# Side-chain swaps in a minibinder against a Legionella protein

The target was a protein from Legionella feeleii annotated as a macrophage killing protein with similarity to conjugation protein, possibly just one domain of it. The site combined a set of strands with an adjoining loop and a neighbouring helical stretch.

Target sequence: MANSRRTHREKPSIPKHPLNGTTFFPSLDYADDNDVATWTRQVLISTLSIDYTVTPENFAILQENYMPTAWEALQDFVGDQVNVIRAEKLTLHPVAIGPATVVRSGVSFDIHYWRVNQSIAIPELNMTIDDFSVIVIKANNPPFLIQNMTMIKHDS

Starting binder, 66 residues: DFFKENRLAETLTEGNKVTIYYQNKKTGEIRHTIFYVSDEKMKELKSVFKYYPELLSLEFLFKLLQ

Structure prediction before any mutation:
């Protein structure tokens, strides 16, 4: 829309993770456990719904839902798979196995948090993650962020 | 080695007691370490969580809590 009213060169903007909105706005009106679990499931599924056309730039857009430490853990998990996805021209269709569950919540360092578990299968990779276990924190924009991520593998 | 093999899983506070949970990346085992911190150190930790969350890693927390 604002594509031209100015004739001077606009400065490039560098994407930032959402530090400024993460912890300081007491604007959450309803963050009951069910809403947090639903948000978490949607974010995890969206993140894992990638195909062979993915670029580093496209993948980085997903970073906005993750704090840097969680994003690093996700990249450790997904990083090796991107090469396979591209080589085999895959389109991933992750499937949530059962509901996302808030296993506990509370306040730590003056920040409201939830630990959410979600099992996910990725058939195209012959992969099942028995529990994606994440710490979700209350933020302002976006209203939630994934702070930390762990995976629990059973018998593998 | 330790910080390469483990990832931060959770932090909990109860007053001045800080519990750090971490997971071994290969085995999935979760262990914890407990620190008792001064009021001044707790204020510093809250400031990091609030203003510099990008610094929150297992290594950073262990170094800060020592």

Nothing here was measured: the structures were computed, and every verdict on binding is a prediction.

In the starting model, the binder's first strand ran across the target's strands, with binder Glu10 reaching target Arg104 and Arg115. Target Phe109, in the loop, sat among binder Thr13, Val18, Met42, Leu45, Lys46 and Phe49. Each variant was compared with the best design up to that point, called the parent sequence.

## 1. E54S and L56D

Together, E54S and L56D were predicted to impair binding. Both lay in a binder loop at the fringe of the interface, where Glu54 had grazed target Pro68 and Leu56 had grazed target Thr69 and Gln147. The variant could not be placed reliably on the target. Trading a hydrophobic leucine for a charged aspartate may have unsettled the loop, but such faint contacts explained little, and neither swap was tested alone.

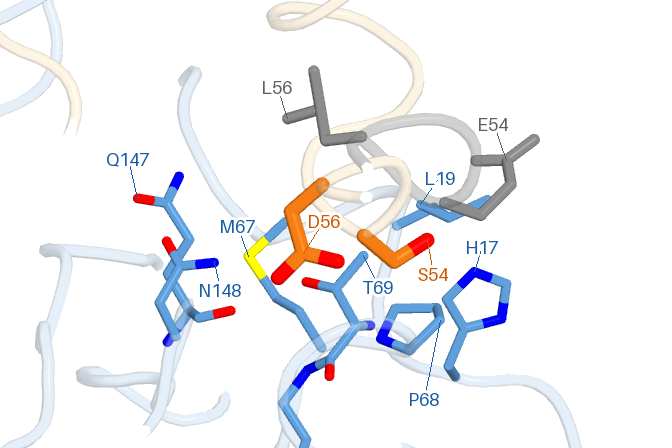
E54S and L56D laid onto the earlier pose near target Pro68, Thr69 and Gln147, with old side chains gray, new ones orange and target residues blue. Only one of the repeated predictions is pictured each time, with dashes for its possible hydrogen bonds; the description keeps to bonds found in a majority of the models.

## 2. K46Q

The predicted effect of K46Q was negative. From the binder's first helix, Lys46 had rested against target Phe109 and Asp110 and formed a salt bridge with the aspartate. With glutamine, no dependable binding mode emerged. Glutamine is polar but uncharged, so the likely loss was the positive charge that complemented this acidic spot on the target loop.

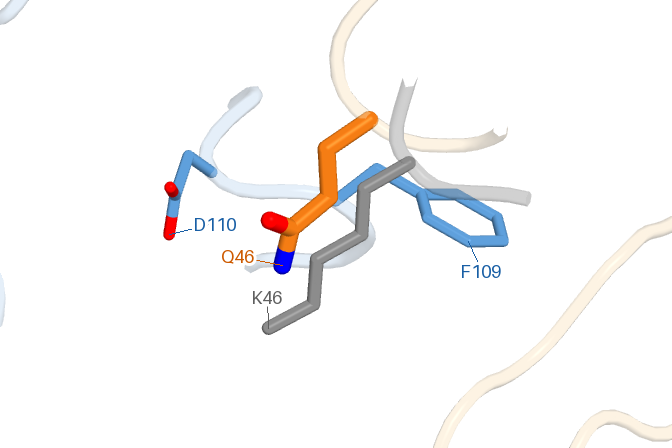
K46Q on the binder, with target Phe109 and Asp110.

## 3. Q23R and E54T

Combining Q23R with E54T was predicted to be harmless, though it offered no advantage. On the binder's second strand, Arg23 kept the glutamine's contact with target Thr150 and added a hydrogen bond to it. Thr54 only brushed target Pro68 and Leu145.

The binder shifted, its Thr11 gaining contacts with target Ser108 and Phe109 while its Leu8 left target Asn148. Gains and losses may have cancelled, and the starting design remained the parent sequence.

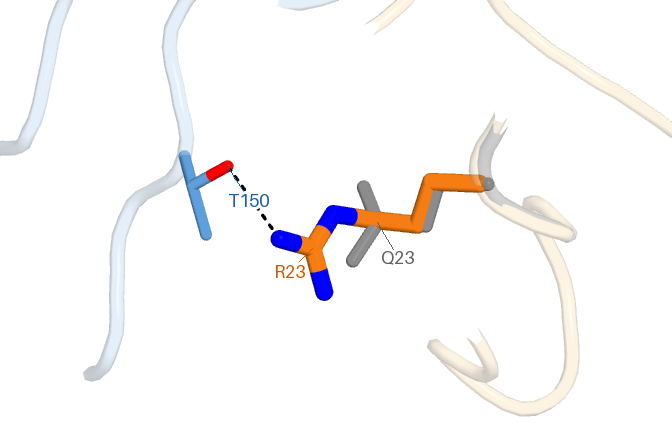
Q23R beside target Thr150, with the old binder laid onto the new pose.

## 4. T13S

T13S was predicted to improve binding by a large margin. Thr13, on the binder's first strand, had simply leaned against target Phe109. Serine kept that contact, hydrogen-bonded to target Ser108 through both backbone and side chain, and also bonded to the backbone of Phe109. As the pose adjusted, binder Thr11 gave up its backbone bond to Ser108 and settled against Phe109.

Both residues carry a hydroxyl, so the difference was threonine's methyl group. Removing it probably let the strand approach the target loop at a better hydrogen-bonding geometry. This variant became the parent sequence.

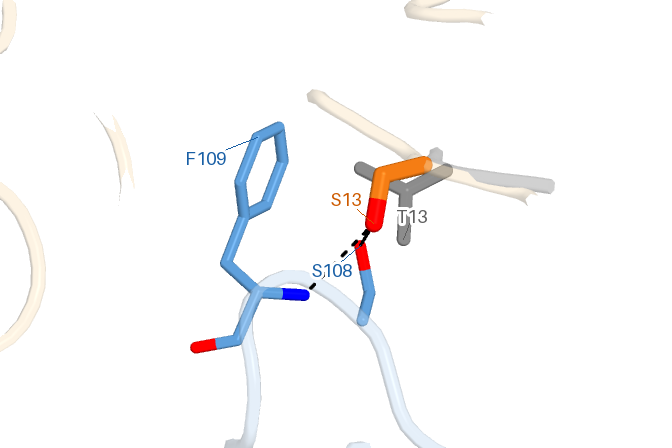
T13S next to target Ser108 and Phe109, with the old binder laid onto the new pose.

## 5. E10N

E10N was expected to hurt badly. Glu10, on the binder's first strand, had formed salt bridges with target Arg104 and Arg115 while lying against target Ile135. The asparagine variant had no convincing placement. Asparagine is both neutral and one methylene shorter, so this swap alone could not distinguish lost charge from lost reach.

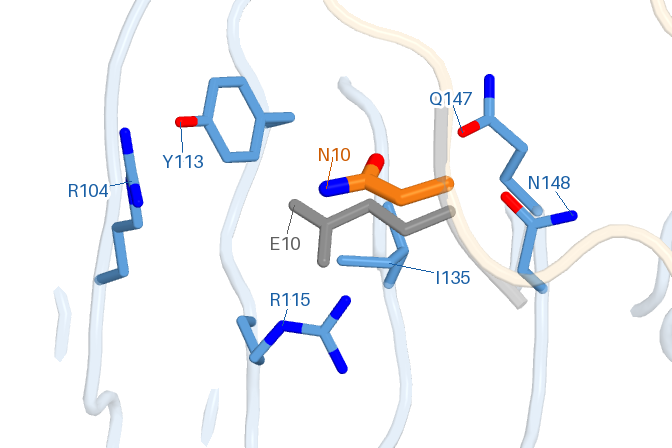
E10N among target Arg104, Arg115 and Ile135.

## 6. R7E

Reversing a charge with R7E had a strongly negative predicted effect. In the parent sequence, Arg7 on the first strand lay against target Ala73 and paired with target Asp76 in the helical stretch. Glu7 made only glancing contact with target Thr69 and Ala73, and the binder moved. Placing a carboxylate near Asp76 plausibly turned attraction into repulsion, on top of the lost packing.

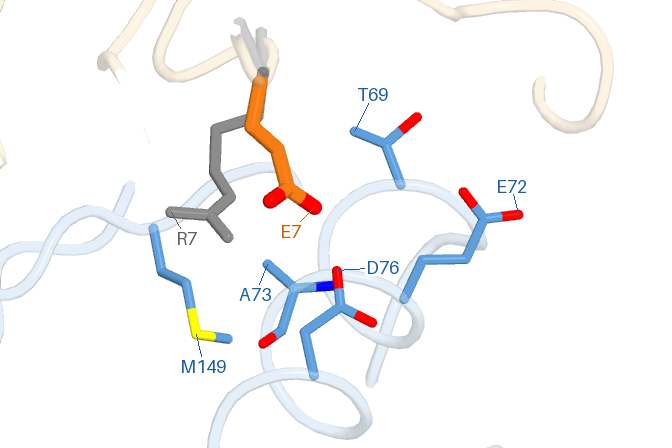
R7E facing target Thr69, Ala73 and Asp76.

## 7. L12M and Y52Q

The pair L12M and Y52Q was predicted to be harmful. On the first strand, Met12 still met target Tyr113, as leucine had. In the binder loop, Tyr52 had just reached target Pro15, whereas Gln52 found no stable partner. The pose also changed. Flexible methionine may have fitted the aromatic ring less snugly, but the contacts did not reveal which swap was responsible.

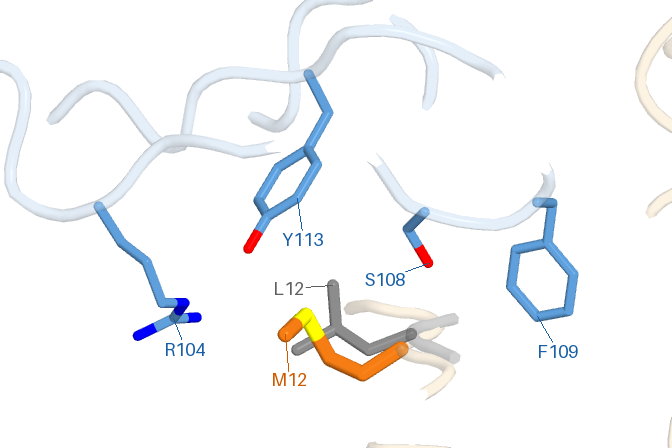
L12M with target Tyr113 and nearby Arg104, Ser108 and Phe109.

## 8. L12V

On its own, L12V was predicted to impair binding. Valine lost the leucine's contact with target Tyr113 and merely skimmed target Ser108 and Phe109 in a displaced pose. Hydrophobicity alone was apparently insufficient: valine is shorter and branches close to the backbone, so it probably could not span the gap to the tyrosine ring.

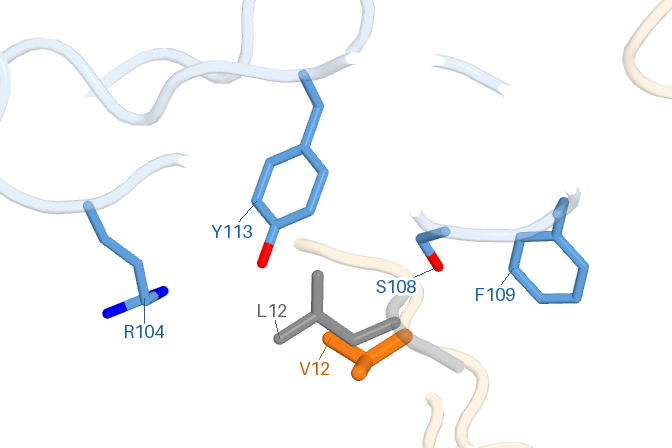
L12V with target Ser108, Phe109 and Tyr113.

## 9. G28Y and K50H

Introduced together, G28Y and K50H were expected to help. Gly28, on the binder's third strand, had made no lasting contact, whereas Tyr28 lay against target Lys153. In the first helix, Lys50 had only brushed target Phe24, Phe25 and Pro26. His50 instead hydrogen-bonded to the backbone of target Phe109 and nestled against target Asp110 and Ile111. Binder Gln23 also gained a bond to the backbone of target Met151.

A tyrosine ring can cover the aliphatic part of a lysine, and histidine offers a flat surface with hydrogen-bonding nitrogens. Either could have contributed, and both were carried into the new parent sequence.

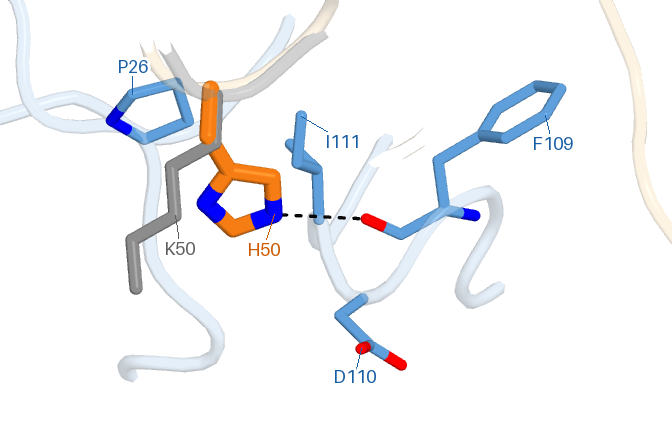
K50H beside target Pro26, Phe109, Asp110 and Ile111.

## 10. A9P and F49Y

For A9P with F49Y, the predicted effect was negative. Pro9, on the first strand, preserved alanine's backbone bond to target Arg115 and added contact with target Thr150. In the first helix, Tyr49 stayed against target Phe109 but exchanged target Ile111 for Gln147.

Elsewhere, binder Leu8 gained a backbone bond to target Asn148, while binder Gln23 and Tyr52 lost contact with target Thr150 and Ile14, respectively. Proline may have strained the strand, or the added hydroxyl may have suited the hydrophobic patch poorly. The two could not be separated.

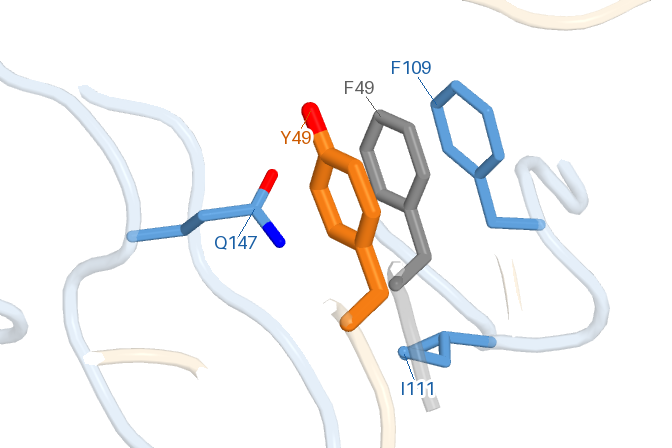
F49Y with target Phe109, Ile111 and Gln147.

## 11. H50K and Y52K

H50K and Y52K, made together, were predicted to be harmful. Restoring lysine at binder position 50 removed the histidine's bond to the target Phe109 backbone and its packing with Asp110 and Ile111. Lys52 likewise abandoned target Ile14, Pro15 and Lys16, which the tyrosine had by now been covering. Neither lysine held a partner, the binder shifted, and its Pro53 left target Phe24. The result was consistent with a useful His50, although the second swap clouded that reading.

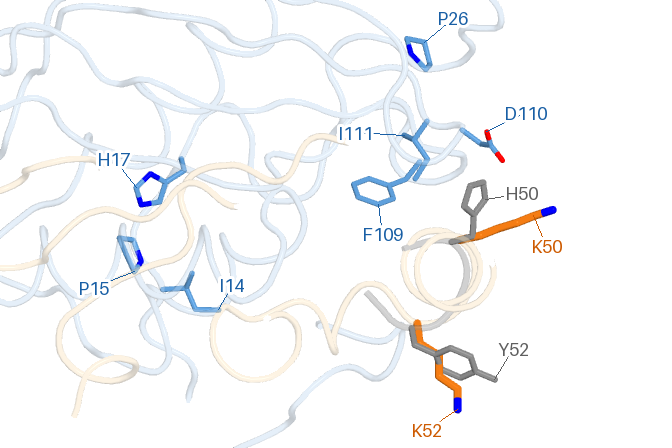
H50K and Y52K near target Ile14, Pro15, Phe109, Asp110 and Ile111.

## 12. Y52L and L55A

Y52L with L55A left predicted binding essentially unchanged. These binder loop swaps removed the contacts of Tyr52 with target Ile14, Pro15 and Lys16, and of Leu55 with Pro15. The target's N-terminal stretch therefore seemed to contribute little, which pointed more toward the loss of His50 as the trouble in the previous variant. The parent sequence was retained.

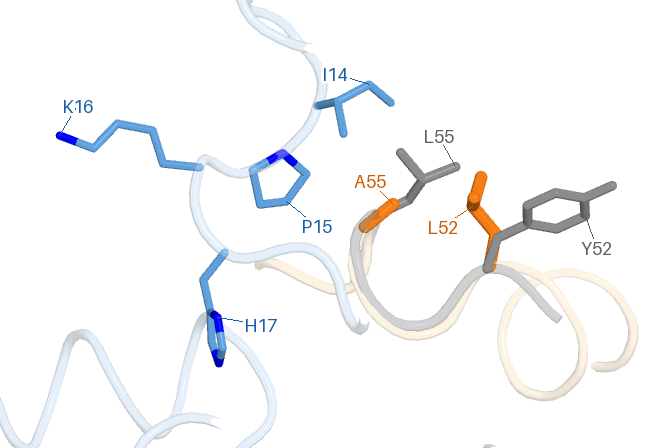
Y52L and L55A alongside target Ile14, Pro15 and Lys16.

## 13. R7P and F49Y

R7P combined with F49Y was predicted to impair binding severely. Pro7 made no persistent contact, forfeiting arginine's packing with target Ala73 and its salt bridge to target Asp76. Tyr49 again touched target Phe109 and Gln147 in place of Phe109 and Ile111. The pose moved, and binder Gln23 came away from target Thr150. Proline lacks a backbone NH and may have distorted the first strand, but the tyrosine could equally have shared the blame.

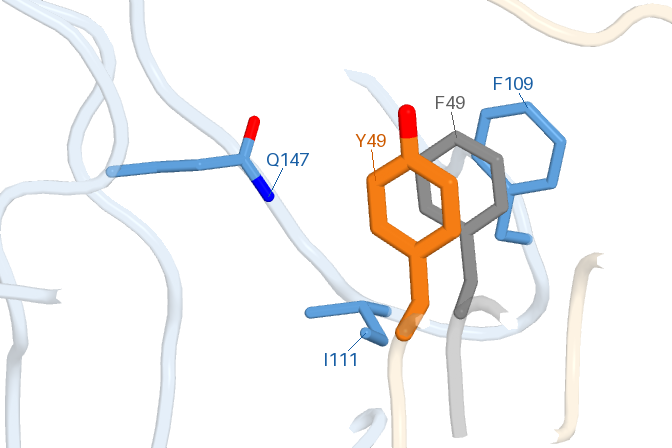
F49Y amid target Phe109, Ile111 and Gln147.

## 14. L8I and E10Q

Two first-strand swaps, L8I and E10Q, were together predicted to be helpful. Leu8 had only skimmed target Thr69 and Asn148, whereas Ile8 sat firmly against Asn148. Gln10 kept contact with target Ile135 but lost the salt bridges to target Arg104 and Arg115. Binder Arg7 also lost its bridge to target Asp76.

Those ion pairs were evidently dispensable in this setting. Since glutamine retains glutamate's length, the earlier asparagine result may have reflected reach more than charge. Isoleucine also suits strands well, though neither swap could be credited alone. Both entered the parent sequence.

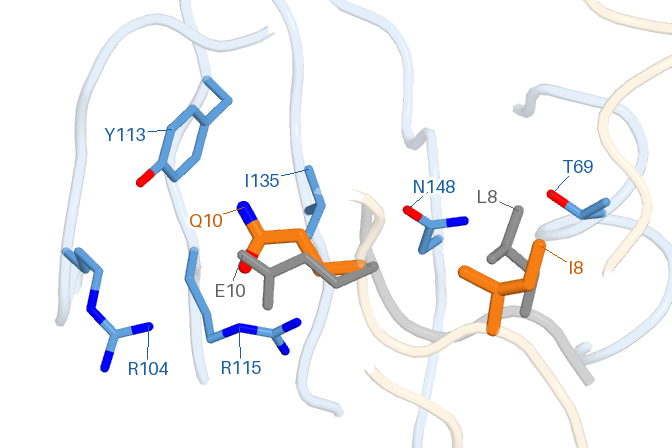
L8I and E10Q with target Asn148, Ile135, Arg104 and Arg115.

## 15. Y28V

Y28V was predicted to be neither helpful nor harmful. Binder Tyr28 had covered target Ile152 and Lys153, while valine made only light contact with target Met151 and Lys153. The ring therefore appeared optional, hinting that His50 mattered more in variant 9, although valine was not a return to glycine. Tyrosine stayed in the parent sequence.

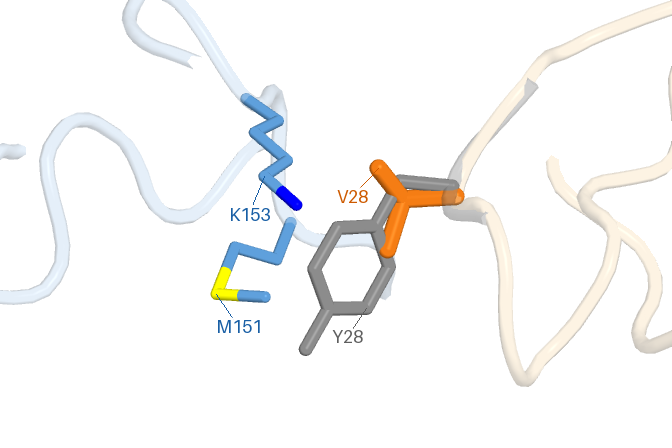
Y28V near target Met151 and Lys153, with the old binder laid onto the new pose.

## 16. K25Y and F49Y

The predicted effect of K25Y plus F49Y was strongly negative. Lys25, in a binder loop, had been supplying a salt bridge to target Asp76, and binder Phe49 had rested on target Phe109. The variant yielded no trustworthy complex. With Arg7 already disengaged from Asp76, removing this lysine may have been costly. However, every variant containing Tyr49 had fared worse, and that swap was never examined alone.

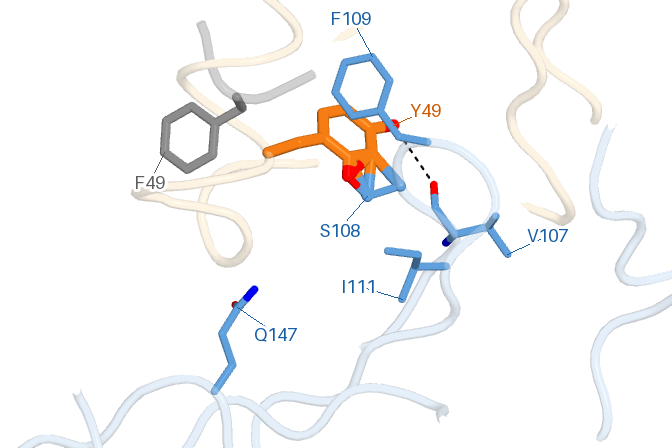
F49Y with target Val107, Ser108, Phe109, Ile111 and Gln147.

## 17. F49T

F49T alone was expected to hurt substantially. Binder Thr49 still touched target Phe109 and even contacted Ile111, but the binder repositioned and its Tyr28 lost target Ile152. The local contacts did not account for so large a drop. A small, polar, beta-branched residue probably filled the space less well than a phenyl ring and may also have weakened the helix.

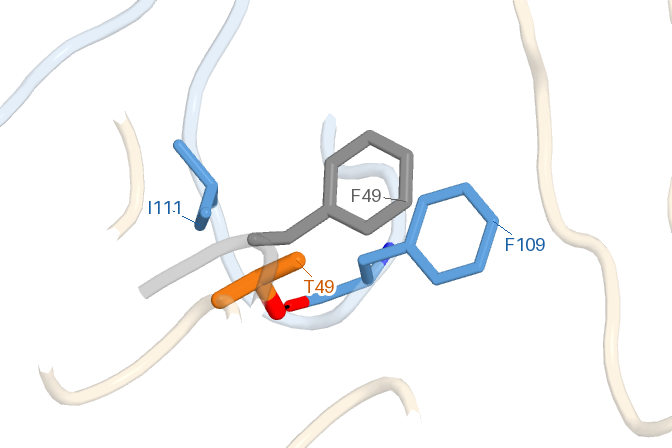
F49T next to target Phe109 and Ile111, with the old binder laid onto the new pose.

## The final design and what the target wants

The best design was variant 14, which carried L8I, E10Q, T13S, G28Y and K50H. It was predicted to bind far better than the starting design, with a confidently modelled interface.

Final sequence: DFFKENRIAQTLSEGNKVTIYYQNKKTYEIRHTIFYVSDEKMKELKSVFHYYPELLSLEFLFKLLQ

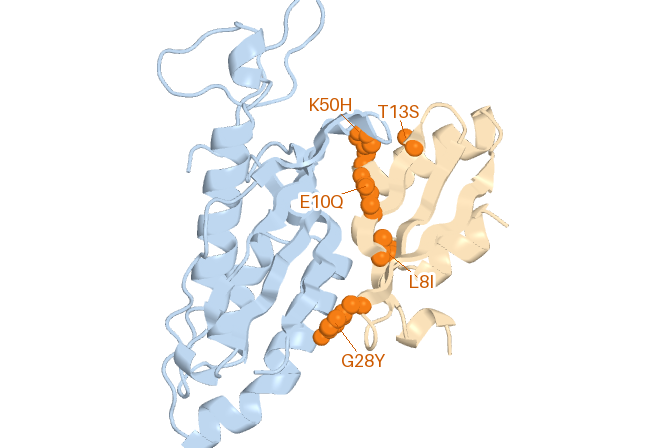
The whole final complex, with the target pale blue, the binder pale orange and side chains that differ from the start as orange spheres.

Above all, the predictions favored a close fit around the target's Ser108 to Ile111 segment. Binder Val18, Met42, Leu45 and Phe49 gave target Phe109 a hydrophobic surround, with phenylalanine preferred at position 49. A small serine at binder position 13 and a histidine at 50 hydrogen-bonded to this segment's backbone, and a positive Lys46 matched target Asp110.

Along the binder's first strand, the models favored Leu12 against target Tyr113 and a side chain at position 10 long enough to reach target Ile135, with neutral glutamine accepted alongside Ile8. Binder Ala9 and Thr11 supplied backbone bonds to target Arg115 and Ser108. Near target Asp76, a positive binder residue, finally Lys25, appeared preferable. Binder positions 28, 52 and 55 tolerated smaller hydrophobic side chains.

The predictions argued against shortening binder residues 10 or 12, neutralizing Lys46, placing an acid at position 7, or putting threonine at 49. Tyrosine at 49 and prolines in the first strand were also disfavored, though only ever in combination with another swap.